The target is dynein light chain from Bdelloidea: MESGIMFQDTMSKWNIVTQLSGITDTMRTNILSTLRTSIETHGSSKAMEVCKNTKTWLDETYGEYWCVIVGAAGESSSYCSYFDNMFLAVEESGLKWRITVFKQAIA

The starting binder is a nanobody, numbered sequentially along its chain: QVQLQESGGGLVQAGGSLRLSCAVSGIPVHLAKVYWYRQAPGKQRELVAIINAIGNIEYADSAKGRFTISRDNTKNTVYLQMDNLKPEDTAVYYCNARLFGVDYWGQGTQVTVSS

The predicted pose of the binder on its target:
């Protein structure tokens, strides 16, 4: 559903679902800012661009091998191996998106 | 539309100081990796300084101890403070901001250091 909700959303429309200890509050704030900037640039119909932009930003800022998953809130689940408790899941209320961000565990 | 506008260049005597500004519009500068480059006539463009999104800073050897990069997020602007300028610092100075894998460039500002 495309709607006017997106243009009325404020910066405080995030629900923190899971924040593990490897994601500091500063990291969360920066990740949310990155997500909001990408959403505003591409609009609600471009979830893949949000994934690409956010992953690219995370790789450059916090080291490589980040993964970003965007799905409909309530319709997606994920379970993964992640490095050093670097896992964050949030929901954007205007778009009804569940966004999961983690640094992949690699051997 | 993303725009980067450098300012603060000019003519200065050796030993003097200048502060360059890179005013950024269209993207939030605090998420960007911002570079200062310079290019003297007939030479290749060379890196001067970098500030990344979390505030980590790097300098080229030619700039260490004399130049300071900084960022003001409320003005969406990055600065290059240049002290103890030498004639060899004469160049056009460019800012470059990288966000989401895309590079944005300013038009450059001329710095001329006379003996």

All structures and outcomes here come from computational prediction, not from measurement.

## Step 1: A53P

Problem: What does A53P, in the binder's CDR2, achieve?

Solution: It is predicted to be harmless but no better, so the starting design remains the current lead. Proline rests against target W57 just as alanine does.

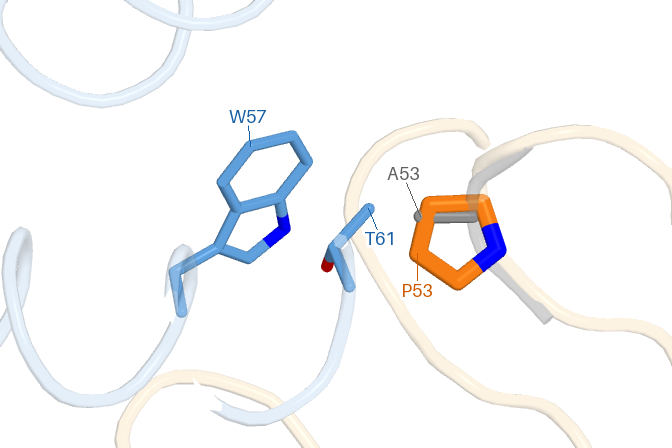
A53P beside target W57 and T61, with the old side chain gray, the new one orange and target residues blue. Dashes in these pictures mark polar contacts in a single prediction; the text follows the consensus of the predictions, so the two can differ.

## Step 2: H30R, L31I, I54P

Problem: How do H30R and L31I in CDR1 fare with I54P in CDR2?

Solution: They come out ahead in the prediction, and all three are kept. H30 only grazes target S33, whereas R30 lies against target T29 and S33. I31 retains leucine's contacts with target S33, T34 and W57, including a backbone hydrogen bond to W57, and adds N30 and T37. Binder residue 54 shifts from target Y62 to T61. Broader CDR1 packing may outweigh two losses, binder R98's salt bridge to target E60 and binder F100's contact with target W57.

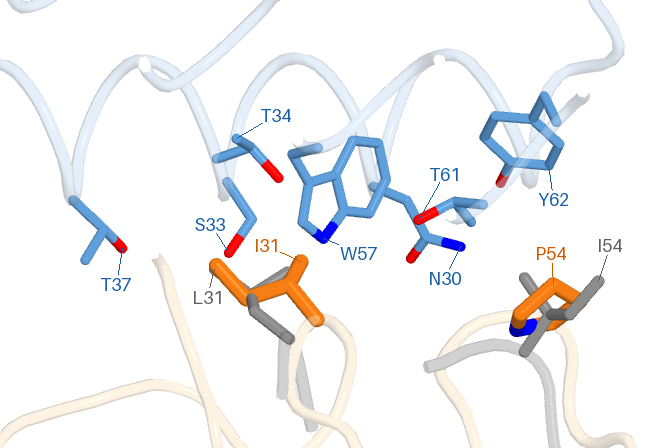
L31I and I54P near target N30, S33, T34, T37, W57, T61 and Y62.

## Step 3: P54A, L99F, F100Y

Problem: What follows from P54A in CDR2 plus L99F and F100Y in CDR3?

Solution: Predicted affinity falls sharply, and the edits are dropped. In the current lead, P54 meets target T61, L99 brushes target T37 and W57, and F100 covers target T34, T37, S38 and N53. Larger CDR3 residues might crowd this patch, but the variant cannot be placed reliably.

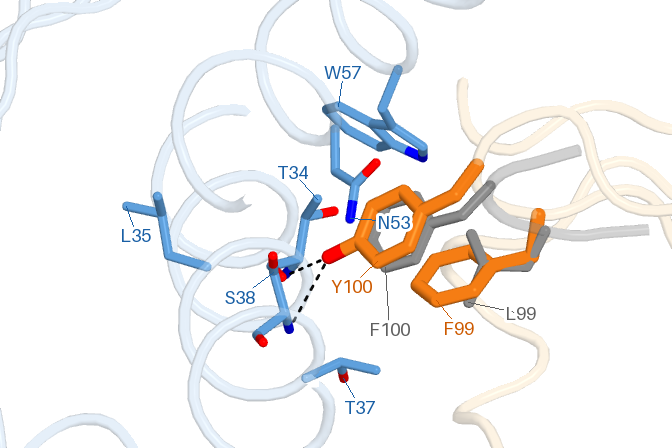
F100Y and L99F near target T34, T37, S38, N53 and W57.

## Step 4: R30T, I31R, L99S

Problem: What happens with R30T and I31R in CDR1 and L99S in CDR3?

Solution: The variant underperforms badly in silico and is discarded. Its binding geometry is uncertain. A long, charged arginine may fit poorly where I31 nestles against target T34 and W57, though the other edits could also matter.

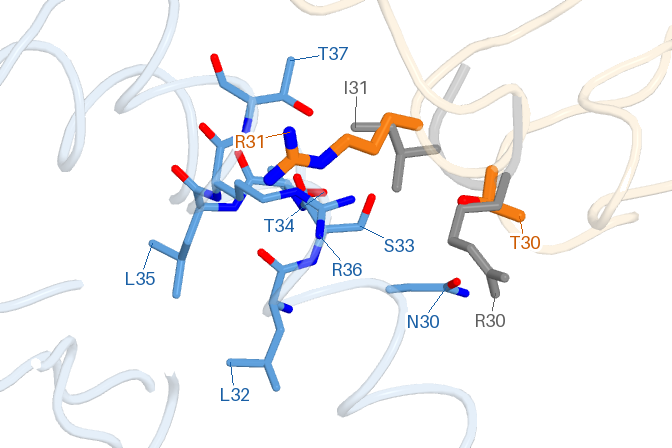
I31R and R30T, laid onto the earlier design's pose, near target N30, S33, T34 and T37.

## Step 5: N52K

Problem: Does adding a positive charge to CDR2 through N52K matter?

Solution: The edit is predicted to be helpful and joins the current lead. Neither asparagine nor lysine touches the target consistently, so the contacts do not explain the gain.

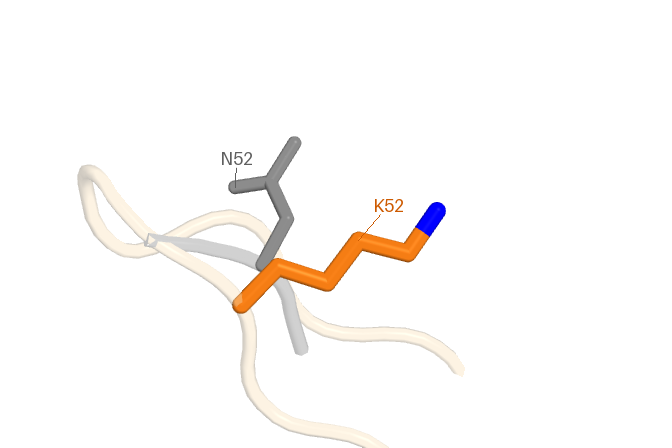
N52K, with no target residue close enough to draw.

## Step 6: I31T

Problem: How does the CDR1 edit I31T compare with the current lead?

Solution: It comes out far behind in the prediction, so I31 stays. Threonine keeps the backbone hydrogen bond to target W57 and packing with S33 and T34, but loses packing with N30, T37 and W57. Binder R30 picks up target T29. Threonine and isoleucine are both beta-branched, suggesting that branching needs enough nonpolar bulk to be useful here.

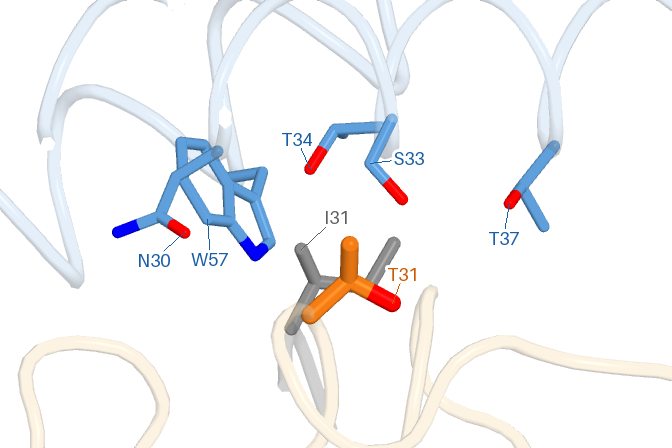
I31T among target N30, S33, T34, T37 and W57.

## Step 7: I31V, A53M, P54N

Problem: What is the effect of I31V in CDR1 with A53M and P54N in CDR2?

Solution: Predicted affinity falls, and the current lead stands. Valine, one carbon shorter than isoleucine, loses target N30 and T37. M53 reaches target E60 and T61 as well as W57, while binder residue 54 only skims the target before and after. The CDR1 loss plausibly outweighs methionine's added reach, but the edits are not separated.

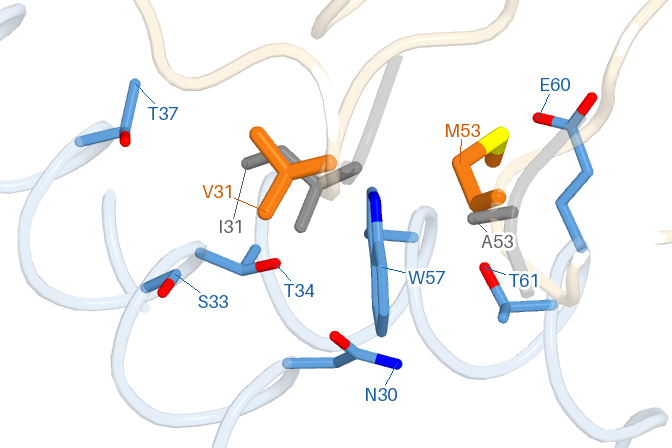
I31V and A53M near target N30, T37, W57, E60 and T61.

## Step 8: G26P, I27V, F100I

Problem: Where do G26P and I27V in CDR1, with F100I in CDR3, leave the design?

Solution: It lands far behind in the prediction and is set aside. No dependable complex emerges. In the current lead, G26 makes no stable target contact and I27 just grazes target T37. Removing F100's broadly packed ring is therefore a likely cause, although proline could also distort CDR1.

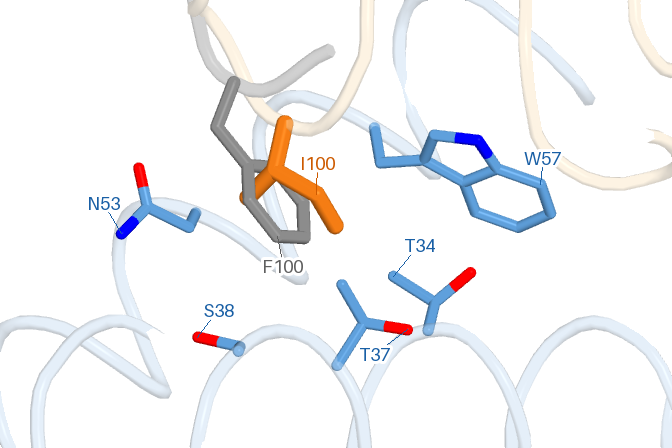
F100I near target T34, T37, S38, N53 and W57.

## Step 9: P28L, I31G, F100L

Problem: What do P28L and I31G in CDR1 do alongside F100L in CDR3?

Solution: Together they are predicted to be very harmful, and none is kept. All three original residues touch target T37, and the variant has no trustworthy placement. Losing a rigid proline, the isoleucine side chain and an aromatic ring at once probably dismantles that packing.

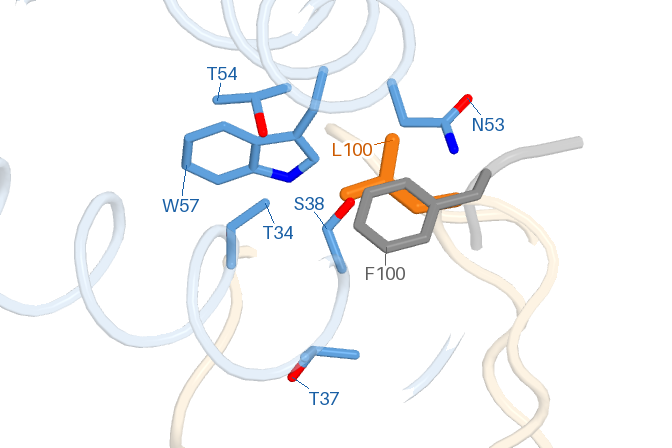
F100L near target T34, T37, S38, N53 and W57.

## Step 10: A53P

Problem: What does A53P do in CDR2 now that the binder carries R30, I31, K52 and P54?

Solution: It outperforms the current lead in silico and is adopted. Both alanine and proline sit against target W57, so those contacts do not explain the difference from step 1. Proline may stabilize a useful loop shape beside its new neighbours, K52 and P54.

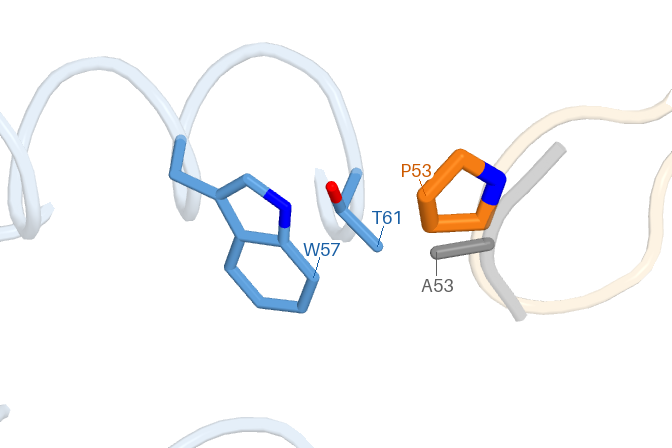
A53P beside target W57 and T61.

## Step 11: I31Y, P53L, F100H

Problem: How does one edit per CDR, namely I31Y, P53L and F100H, turn out?

Solution: Predicted affinity falls steeply, leaving the current lead unchanged. Binder I31 and P53 both lean on target W57, where larger replacements might not fit, and histidine makes the CDR3 ring more polar. Without a reliable model of the complex, these explanations remain tentative.

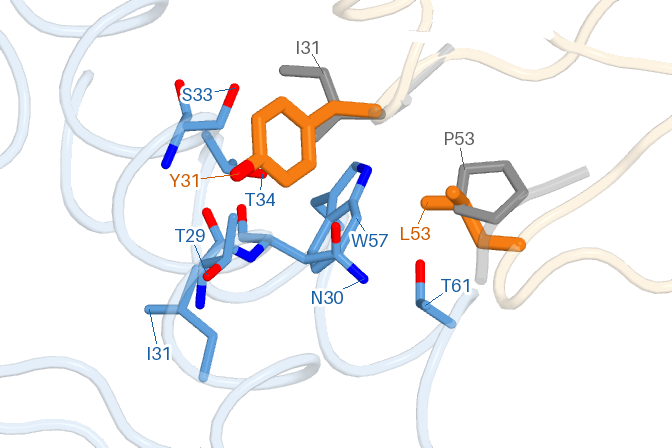
I31Y and P53L, laid onto the earlier design's pose, near target N30, S33, T34, W57 and T61.

## Step 12: R30H

Problem: What comes of restoring CDR1's original histidine through R30H?

Solution: The two designs come out level in the prediction, and R30 stays. Arginine hydrogen-bonds to target N30 and lies against S33. Histidine instead hydrogen-bonds to target S33, while binder I31 loses target N30. One polar contact may substitute for the other.

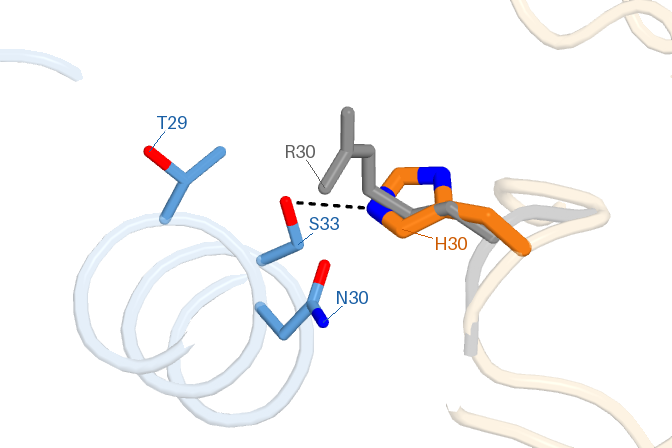
R30H beside target T29, N30 and S33.

## Step 13: P53M

Problem: How does the design respond to P53M in CDR2?

Solution: It underperforms in silico, so proline is retained. Methionine keeps target W57 and adds T61, yet wider contact brings no benefit. Proline's constraint on the backbone may matter more than reach.

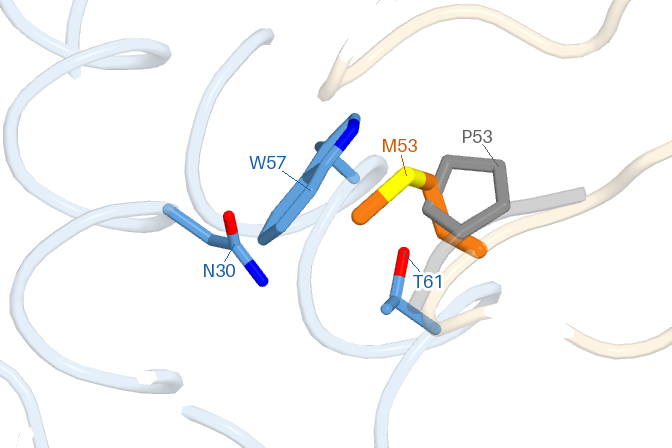
P53M near target N30, W57 and T61.

## Step 14: R30F, P53V, V102T

Problem: What results from R30F in CDR1, P53V in CDR2 and V102T in CDR3?

Solution: The set is predicted to be strongly harmful and is rejected. F30 touches target N30 and S33 but lacks arginine's hydrogen bond. V53 adds target T61 to W57, and binder residue 102 has no lasting contact either way. Elsewhere, binder I31 loses target N30, binder P54 loses target T61, and binder K33 loses its salt bridge to target E60. These scattered losses suggest a shifted fit that cannot be assigned to one edit.

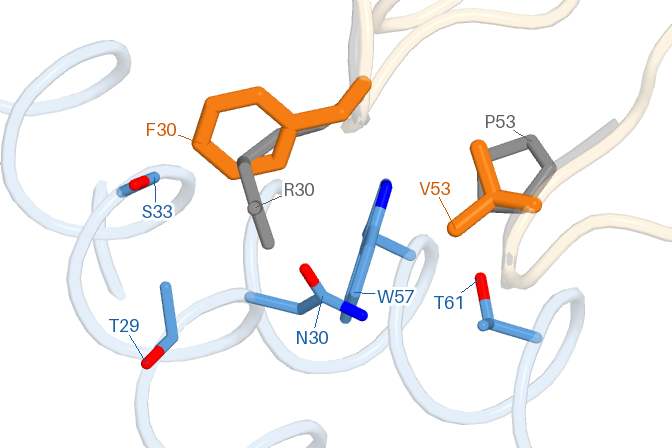
R30F and P53V near target T29, N30, S33, W57 and T61.

## Step 15: F100H

Problem: What does F100H do by itself in CDR3?

Solution: Predicted affinity falls a long way, and F100 stays. Histidine holds target T37, S38 and N53 but loses T34. Although binder L99 gains target T37, binder P28 and I31 lose it, and binder R30 stops packing against target S33. The larger, nonpolar phenyl ring seems to help seat CDR1 too.

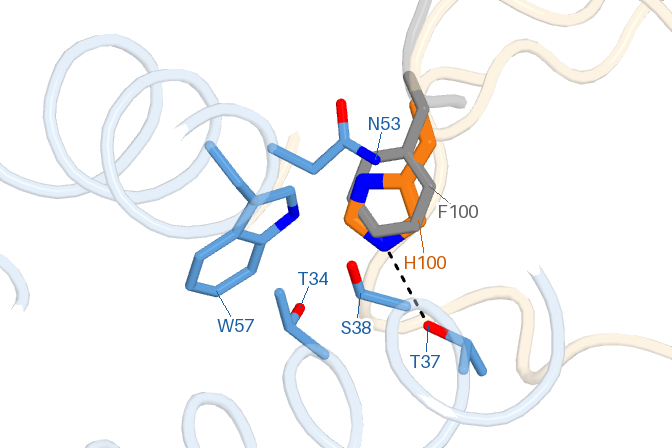
F100H among target T34, T37, S38, N53 and W57.

## Step 16: I31L

Problem: How does I31L, a return to CDR1's starting leucine, fare?

Solution: It comes out behind in the prediction and is not kept. Leucine preserves contact with target S33 and W57, including the backbone hydrogen bond, but gives up N30, T34 and T37. Binder R30 trades packing with target S33 for a hydrogen bond. Because leucine and isoleucine are isomers, shape probably makes the difference, which supports a role for L31I in step 2.

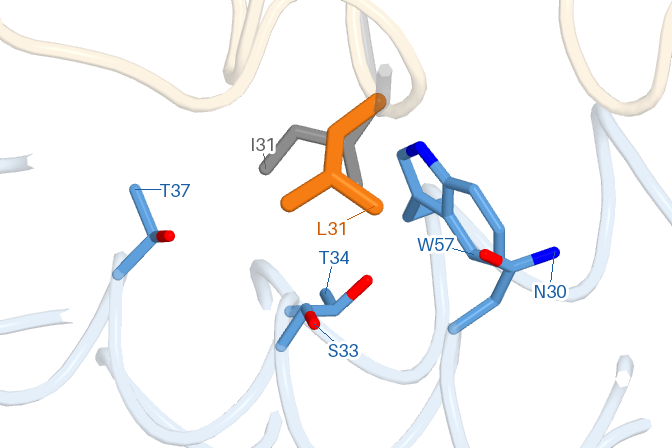
I31L among target N30, S33, T34, T37 and W57.

## What this target wants

The best design carries H30R, L31I, N52K, A53P and I54P, and comes out far ahead of the start, with a confidently predicted interface: QVQLQESGGGLVQAGGSLRLSCAVSGIPVRIAKVYWYRQAPGKQRELVAIIKPPGNIEYADSAKGRFTISRDNTKNTVYLQMDNLKPEDTAVYYCNARLFGVDYWGQGTQVTVSS

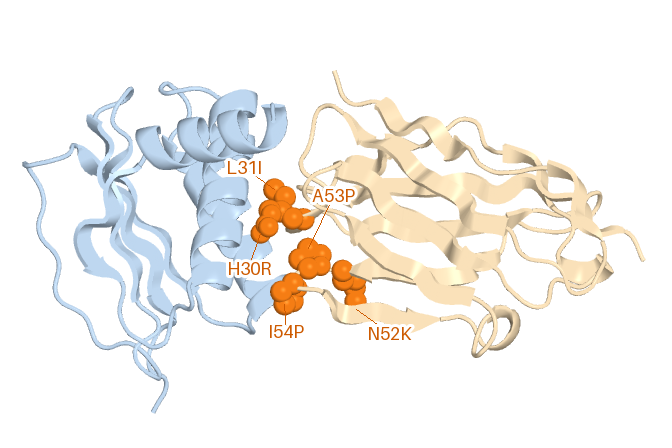
The final complex, with the target pale blue, the binder pale orange and side chains that differ from the start as orange spheres.

The predictions favor closely fitting nonpolar side chains against the target's helices. Binder position 31 does best with isoleucine, which spans target N30, S33, T34, T37 and W57 while its backbone hydrogen-bonds to W57. Position 100 favors phenylalanine against target T34, T37, S38 and N53.

Around this core, binder P28 meets target T37, binder P53 meets target W57, binder P54 meets target T61 and Y62, and binder K33 forms a salt bridge with target E60. Of these, only P53 is tested alone, and its advantage depends on the surrounding design. Binder position 30 accepts arginine or histidine, both able to hydrogen-bond, and lysine is favored at 52 without an evident contact.

The predictions argue against threonine or leucine at 31, histidine at 100 and methionine in place of P53. Every other replacement of I31 or F100 also falls behind, though only in combinations that leave the individual effects unresolved.